# Fitting a nanobody to a charged, helical site on an F420-dependent oxidoreductase

How does a binder grip a surface where small, nonpolar alanines lie among long, charged side chains? It has to cover the nonpolar patches closely while leaving the charges either paired or in water. That is the problem posed by this site on a PPOX class F420-dependent oxidoreductase from Actinomycetes, which spans two helices and the edge of a strand.

The target sequence: MRSRERFVAEPCAILGSIDHVSGGPHQVPVTFVVLERDGADHLYVPLDHKPKTSPNLKRFRNIRAHPTVSLLVNHYDPDWNHLWWAKADGSAVVTEADELPADLAEAFAAKYSQYVQLTPAGVVIDVTVTRWSGWSFTEL

The starting nanobody: QVQLQESGGGLVQPGGSLRLSCAASGTTVRYYLMGWYRQAPGKERELVASIIGNGNTNYAESVEGRFTISRDNVKNTLYLQMNSLKPEDTAMYYCRDIDRNSWGQGTQVTVSS

Predicted starting complex, target first:
């Protein structure tokens, strides 16, 4: 699964959700980890990879109203033989707890040094990935 | 099924160096979030270093500047170069595929004069 491999290797993705007011697209950059759980890929987006820490952010309201999400990573290079993108499509829930589960907190801290000292709060977007897809210029 | 096998541990004097290796199968060190952890006697297991597919690395503050995580994508092997070793680095060291939550068996590193 080349698209999954390219996706998980990246530090930042664009999260697409359905705007809960307009019904149109909403997109924000996010940090994430992908963990295999119960035979499925779960993509976790933490509450805050930026200094704003509100659980009422638009992305959370969107997902609570409409669980369908898409996440995109891409690679641009002036040598177009190296172009690619990868996408995860899935269904998301917002989970809220006092603290993150220990394994999830460890995964975030392993992927992002900033999360070692600033452990994310117990609010996460949990995406069950239903489809990996992608494209590359010269190769699949 | 992920299998991880560590090697390269041993006894070393303070200030010495060791290189740990982790041979992997059933996963691809090139793409997945891989890490080295350690557990000293009476302590909880802690992350030492990690690397993700794009090459970004992270280190525990206690080892930064002394330890280097790396990989050989052809051999599908993860490494930990440990320089300027101190007695407090004494621990069992574990390789982990964090995405798949799979652990190796561990290799002992003992730093003593």
């Amino acid at each position: 699964m080349r698209s999954r491999e390219r996706f998980v290797a990246e530090p930042c993705a664009i999260l697409g959700s359905i705007d809960h007011v307009s019904g149109g697209p909403h997109q924000v950059p996010v940090t994430f980890v992908v963990l295999e759980r119960d035979g499925a890929d779960h993509l976790y987006v933490p509450l805050d990879h930026k200094p704003k820490t509100s659980p009422n952010l638009k992305r959370f309201r969107n997902i609570r109203a409409h669980p369908t999400v898409s996440l995109l990573v891409n690679h641009y290079d002036p040598d177009w033989n190296h172009l690619w993108w990868a996408k995860a499509d899935g269904s998301a829930v917002v989970t809220e707890a006092d603290e993150l589960p220990a394994d999830l907190a460890e995964a975030f801290a392993a992927k992002y040094s900033q999360y070692v000292q600033l452990t994310p709060a117990g609010v996460v977007i949990d995406v069950t990935v239903t489809r990996w897809s992608g494209w590359s210029f010269t190769e699949l | 099924q992920v299998q991880l096998q560590e090697s390269g541990g041993g006894l070393v004097q303070p200030g010495g160096s060791l290189r740990l290796s982790c041979a992997a199968s059933g996963t691809t060190v090139r793409y997945y979030l891989m890490g080295w952890y350690r557990q000293a006697p009476g302590k909880e297991r802690e992350l030492v270093a990690s690397i993700i597919g794009n090459g970004n690395t992270n280190y525990a503050e206690s080892v930064e500047g002394r330890f280097t995580i790396s990989r050989d994508n052809v051999k599908n092997t993860l490494y930990l170069q440990m320089n300027s070793l101190k007695p407090e680095d004494t621990a069992m060291y574990y390789c982990r595929d964090i995405d798949r939550n799979s652990w190796g068996q561990g290799t002992q590193v003992t730093v003593s004069s």

Residues are numbered sequentially along each chain, without an antibody numbering scheme. All structures and binding changes here are computer predictions, not laboratory measurements.

## CDR1 and CDR2 along the helices

The binder's Y31, in CDR1, packs against the target's E5. Is this binder improved by Y31R?

It appears not; predicted binding is about the same, and the starting design stays. R31 adds a salt bridge to E5, but the binder's Y32 and L33 lose contacts, which may cancel the benefit.

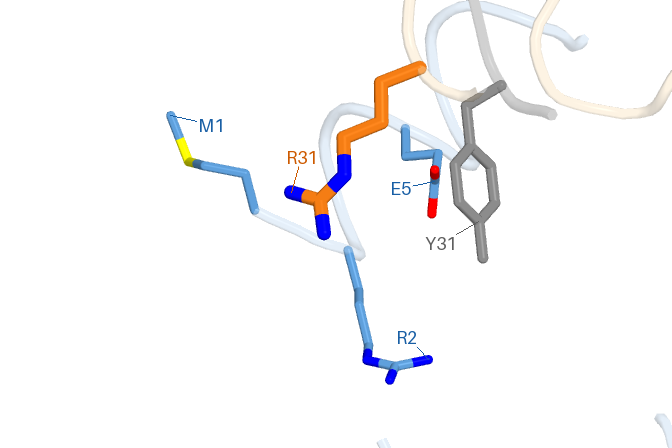
Y31R near target M1, R2 and E5, with the old side chain gray, the new one orange and the target blue. The close-ups each come from a single predicted structure, whose polar contacts are dashed; only those that persist from model to model count as bonds in the text.

Would Y31H/N58G make binding worse or better, given that Y31 touches target E5 and N58, in CDR2, touches S113?

Much worse, by prediction. The variant has no reliable docked position, and either substitution could be responsible.

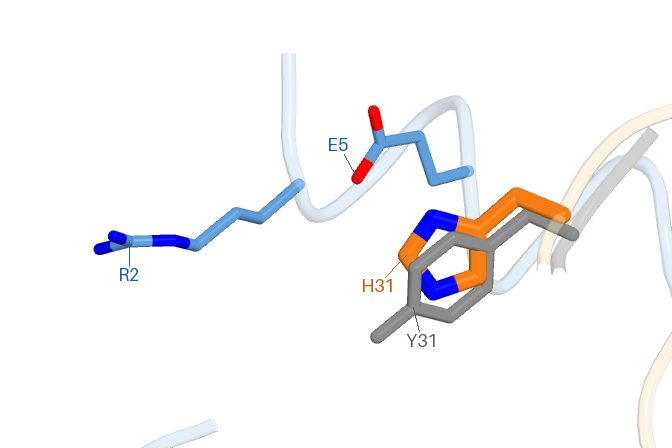
Y31H beside target R2 and E5.

In CDR2, I52 rests against the target's K111. How would binding shift with I52L?

It would probably strengthen, making this the best design so far. L52 keeps K111 and also reaches target A9 and P11. Leucine branches farther from the backbone than isoleucine, which may suit this nonpolar patch well enough to outweigh contacts lost elsewhere, including those with target E36.

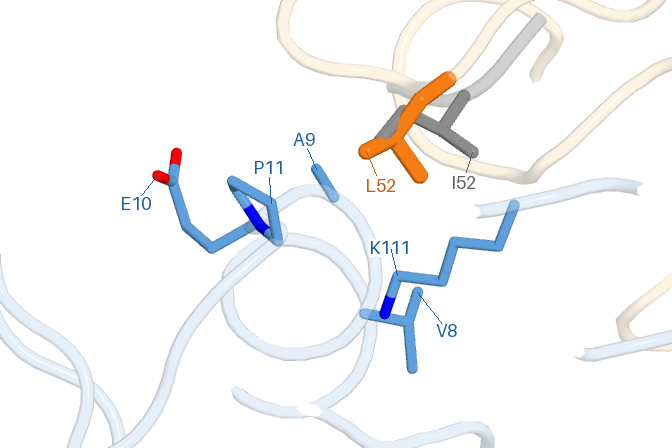
I52L among target V8, A9, E10, P11 and K111.

Y31 now touches target E5 and R6, while N101 in CDR3 has no steady partner. If the design acquires Y31W/N101T, which way does binding move?

Upward, most likely, and both substitutions are carried forward. W31 packs against R2, E5 and R6 and hydrogen-bonds to E5, T101 touches target L35, and the contacts with E36 return. Tryptophan's broad ring plausibly covers the nonpolar stems of charged side chains, though this variant cannot divide the credit.

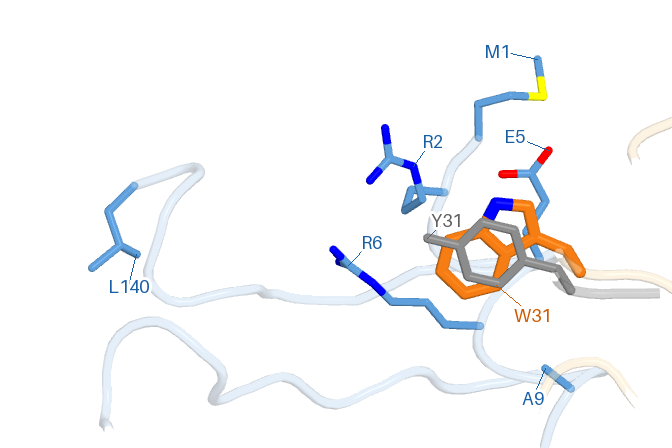
Y31W with target M1, R2, E5, R6, A9 and L140.

## The surface around target A107 and A110

The binder's S50, in CDR2, sits against target A110 and hydrogen-bonds to its backbone. What does S50K do to affinity?

It sharply reduces predicted affinity, and no convincing complex emerges. A long, charged lysine probably cannot fit where serine lies so close to the helix.

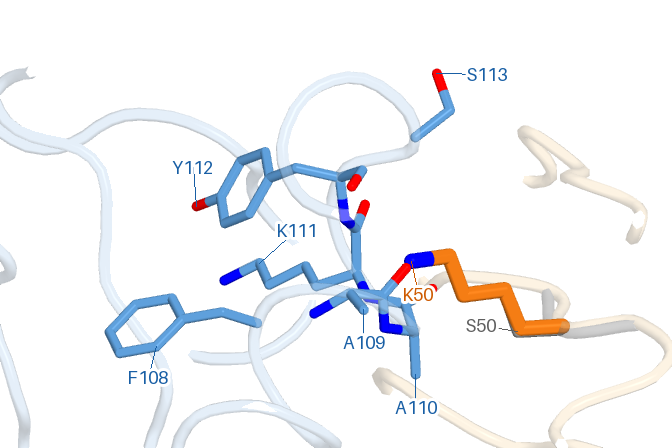
S50K, laid onto the earlier design's pose, beside target F108 through S113.

L33, in CDR1, packs against target A110 and K111. Is the binder improved by L33W?

It appears not; predicted binding worsens greatly, and the binder's placement becomes uncertain. Tryptophan may be the wrong shape for a space that leucine already fills.

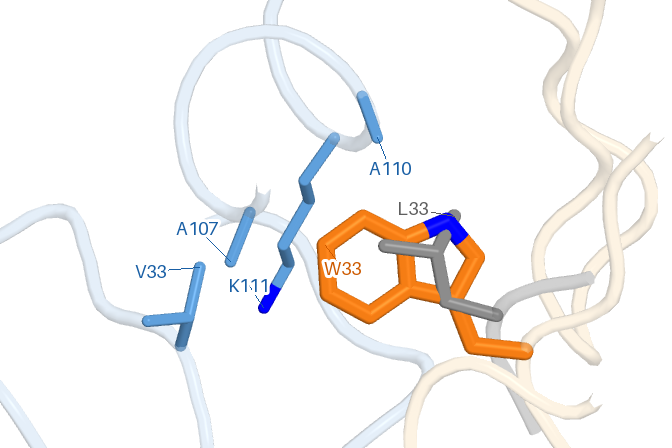
L33W near target V33, A107, A110 and K111.

L52 covers target A9, P11 and K111, and T101 touches L35. Would L52G/T101I be worse or better?

Far worse in the prediction, with no dependable pose. Glycine removes the side chain that bridges the two helical regions, a plausible cause, although T101I may contribute.

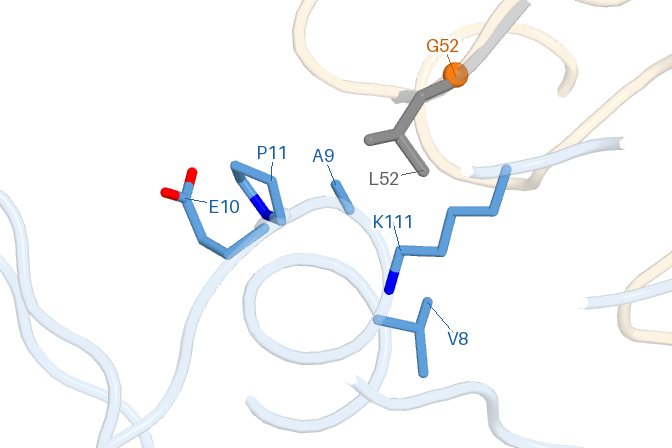
L52G facing target V8, A9, E10, P11 and K111.

In CDR3, I98 packs against target A107. How would binding shift with I98H?

It would probably strengthen, so H98 joins the best design so far. Its flat ring may cover the alanines better, since it touches both A107 and A110. The binder's L33 also reaches A107, and its R45 pairs with target E106. Target R4 gains a salt bridge with the binder's D99 but loses contact with Y32.

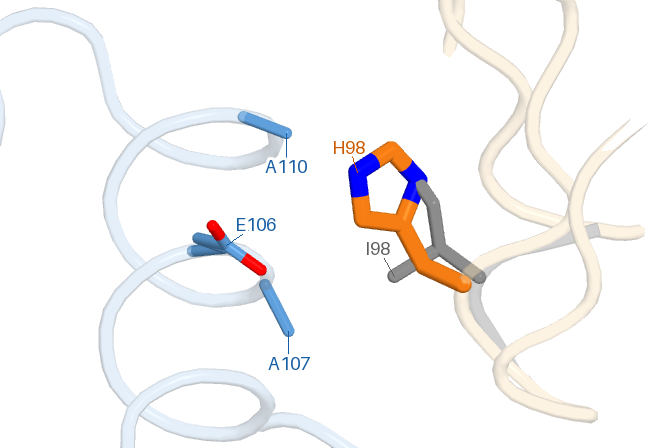
I98H beside target E106, A107 and A110.

## Polar contacts on the two helices

W31 packs against target E5 and R6 and hydrogen-bonds to E5. Which way would W31K move binding?

Steeply downward, most likely. K31 only packs against E5, and it is the binder's neighboring R30 that forms a salt bridge there. A thin, flexible chain seems a poor replacement for the ring's broad surface.

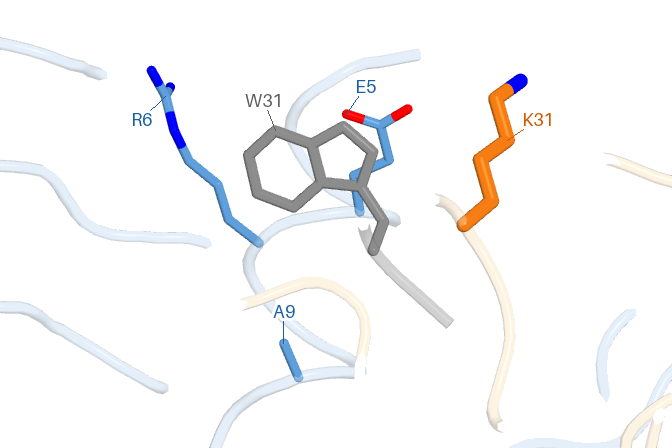
W31K with target E5, R6 and A9.

N54, in CDR2, shares a backbone-to-backbone hydrogen bond with target A9. What does N54H do to affinity?

It is predicted to reduce it greatly. H54 packs against A9 and E10 and hydrogen-bonds to E10, but the backbone bond disappears, and L52 loses A9 and P11. The larger side chain may disturb how the loop sits.

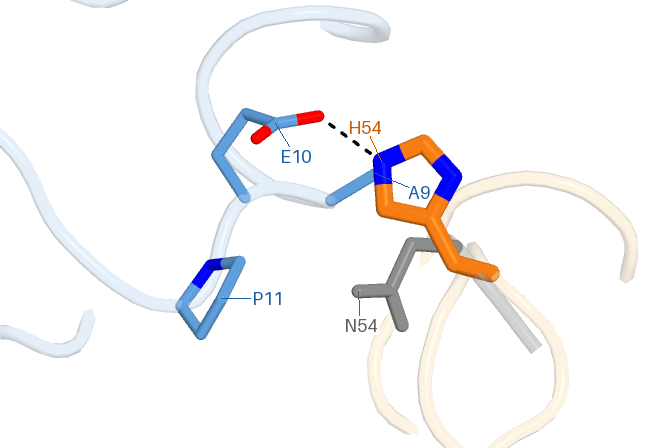
N54H beside target A9, E10 and P11.

S50 still holds the backbone of target A110. Is the binder improved by S50R?

It appears not; modelled binding is far weaker, without a trustworthy arrangement of the two proteins. Arginine echoes lysine, suggesting that this spot has little room for a long, positive side chain.

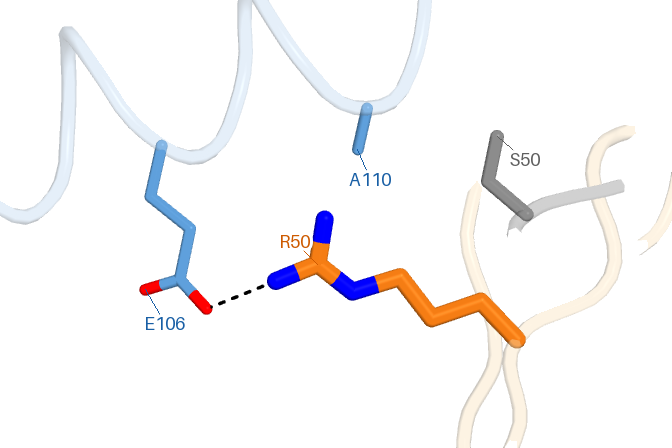
S50R near target E106 and A110.

Would N54M, at the residue whose backbone bonds to target A9, make binding worse or better?

Much worse, according to the prediction. M54 keeps that bond and adds packing against E10, so the contacts do not explain the drop. Together with N54H, this suggests that asparagine's compact size or backbone preferences matter.

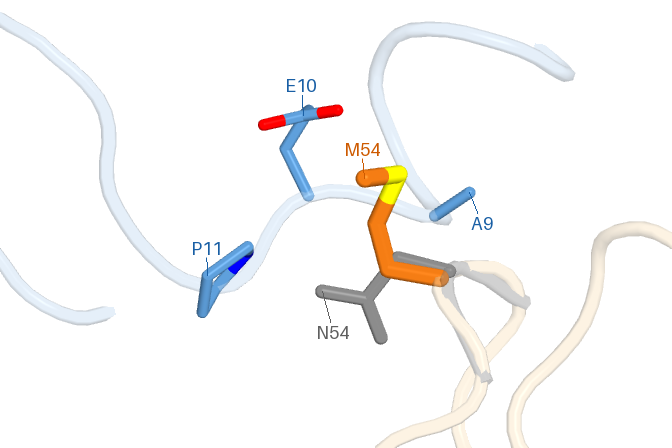
N54M beside target A9, E10 and P11.

W31 engages target E5 and R6, while R100 in CDR3 forms a salt bridge with E36. How would binding shift with W31N/R100K?

It would likely weaken a great deal. K100 preserves the salt bridge, but N31 only grazes E5, and the binder's N54 loses its bond to A9. Losing the large ring is the likelier cause, though the two substitutions are not separated.

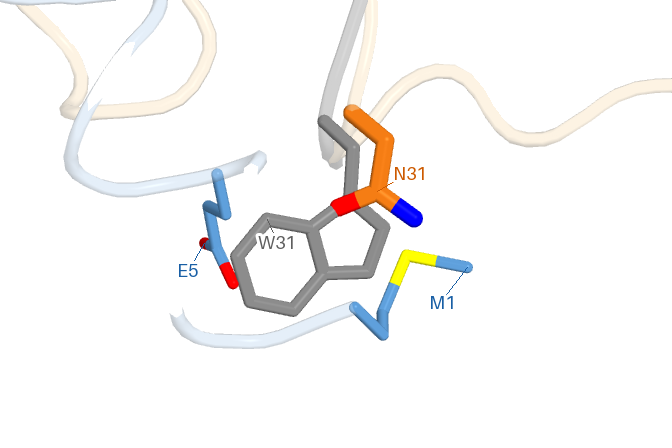
W31N near target M1 and E5, with the old binder laid onto the new pose.

L33 now spans target A107, A110 and K111. Which way would L33I move binding?

Far downward, most likely, and the model finds no clear way to dock the variant. Isoleucine matches leucine in size but branches beside the backbone. Since tryptophan also fares poorly, exact shape seems to matter here beyond being nonpolar.

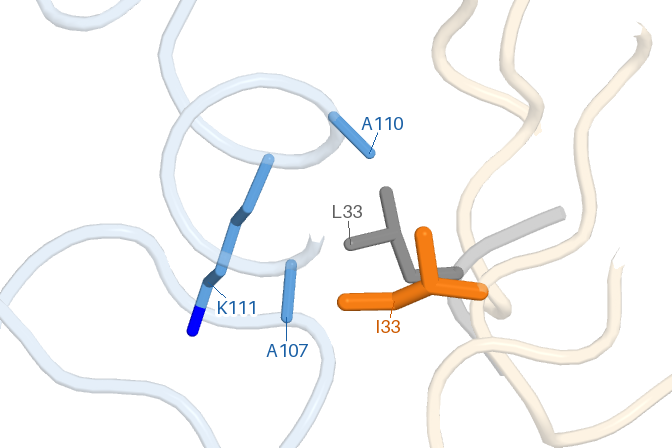
L33I facing target A107, A110 and K111.

N58 now hydrogen-bonds to the backbone of target A110 and K111 and touches S113, while R100 pairs with E36. What does N58G/R100N do to affinity?

It lowers predicted affinity drastically and leaves the pose in doubt. The variant gives up both a hydrogen-bonding side chain and a charge. Both variants containing N58G fare badly, but neither tests it alone.

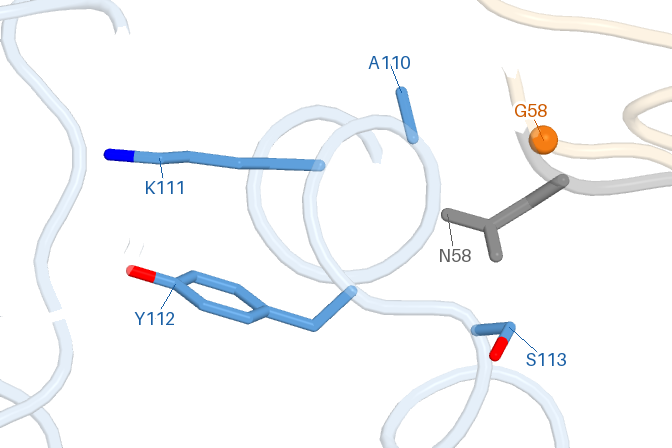
N58G beside target A110, K111, Y112 and S113.

## The strand edge and the N-terminal helix

D99, in CDR3, forms a salt bridge with target R4 and a backbone-to-backbone hydrogen bond with E36. Is the binder improved by D99S?

It appears so, and this becomes the best design so far. S99 keeps the backbone bond and gives up the salt bridge, while the binder's Y32 regains R4 and W31 regains target R2. Aspartate may have competed with Y32 for R4, and its charge may be unwelcome beside E36.

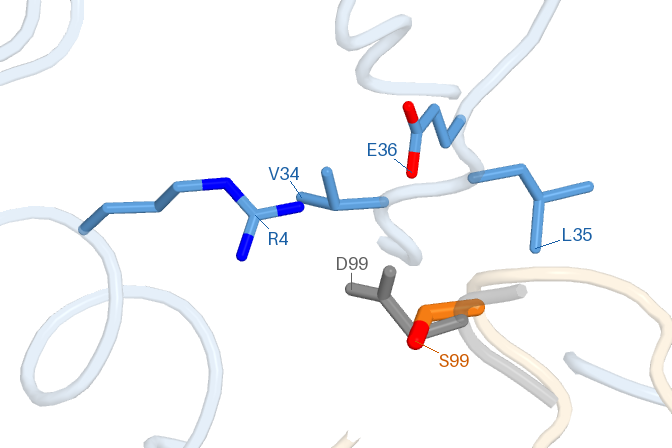
D99S with target R4, V34, L35 and E36.

L52 packs against target A9, P11 and K111, and R100 both touches and pairs with E36. Would L52F/R100K be worse or better?

Far worse, by prediction, with no settled binding position. Phenylalanine may crowd the patch that leucine fits, but R100K is never tested alone and could share the blame.

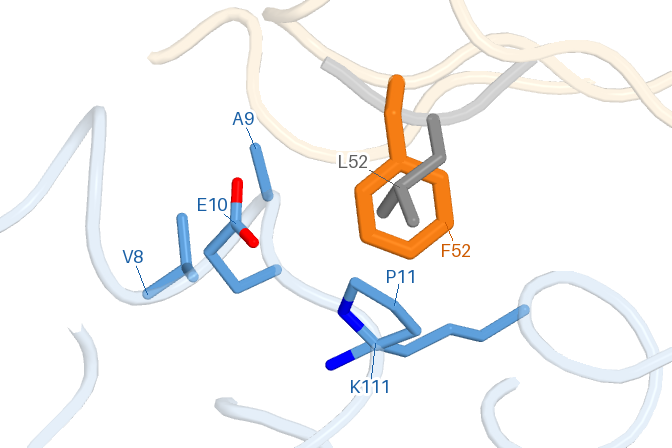
L52F among target V8, A9, E10, P11 and K111.

W31 covers target R2, E5 and R6 and hydrogen-bonds to E5. How would binding shift with W31Y, a return to the starting residue?

It would likely weaken, so W31 stays. Y31 retains only the packing against E5. This single substitution supports a contribution from tryptophan itself, probably through its wider ring and hydrogen bond.

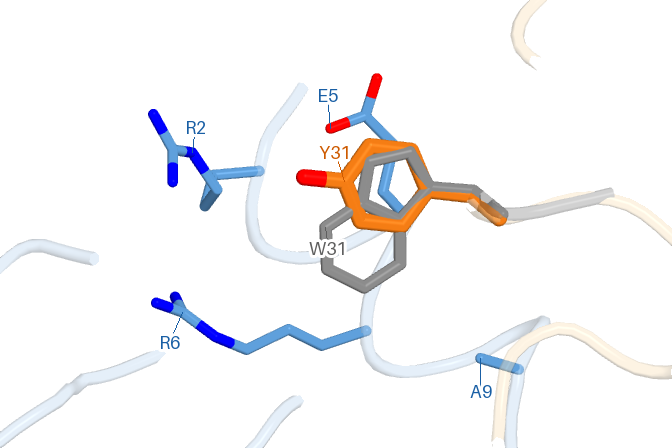
W31Y beside target R2, E5, R6 and A9.

## The whole interface

The best design overall carries Y31W/I52L/I98H/D99S/N101T. It is predicted to bind far better than the starting nanobody, with a confidently modelled interface.

Its sequence: QVQLQESGGGLVQPGGSLRLSCAASGTTVRWYLMGWYRQAPGKERELVASILGNGNTNYAESVEGRFTISRDNVKNTLYLQMNSLKPEDTAMYYCRDHSRTSWGQGTQVTVSS

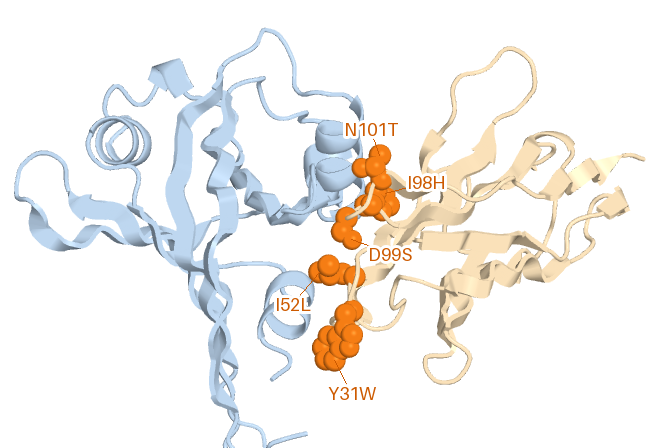
The final complex, with the target pale blue, the binder pale orange and side chains that differ from the start as orange spheres.

What does this target want from a binder? Along the target's N-terminal helix, the predictions favor broad aromatic coverage, with binder W31 over R2, E5 and R6 and Y32 against R4 and V8. They favor leucine at binder position 52, bridging target A9, P11 and K111, and at 33, against A107, A110 and K111. Histidine suits position 98, covering the same two alanines, and framework L47 also rests on A110.

Compact polar residues hold the target's backbone in the model: S50 and N58 around A110, N54 at A9 and an uncharged S99 at E36. The binder's R96 and R100 pair with target E106 and E36, although neither is tested alone. T101 has no steady contact in the final complex, so its value is uncertain.

The predictions argue against long, positive side chains at 50, larger residues at 54, reshaping L33 and giving up the ring of W31. An extra salt bridge is no guarantee of better predicted binding here, and close fit appears to count for more.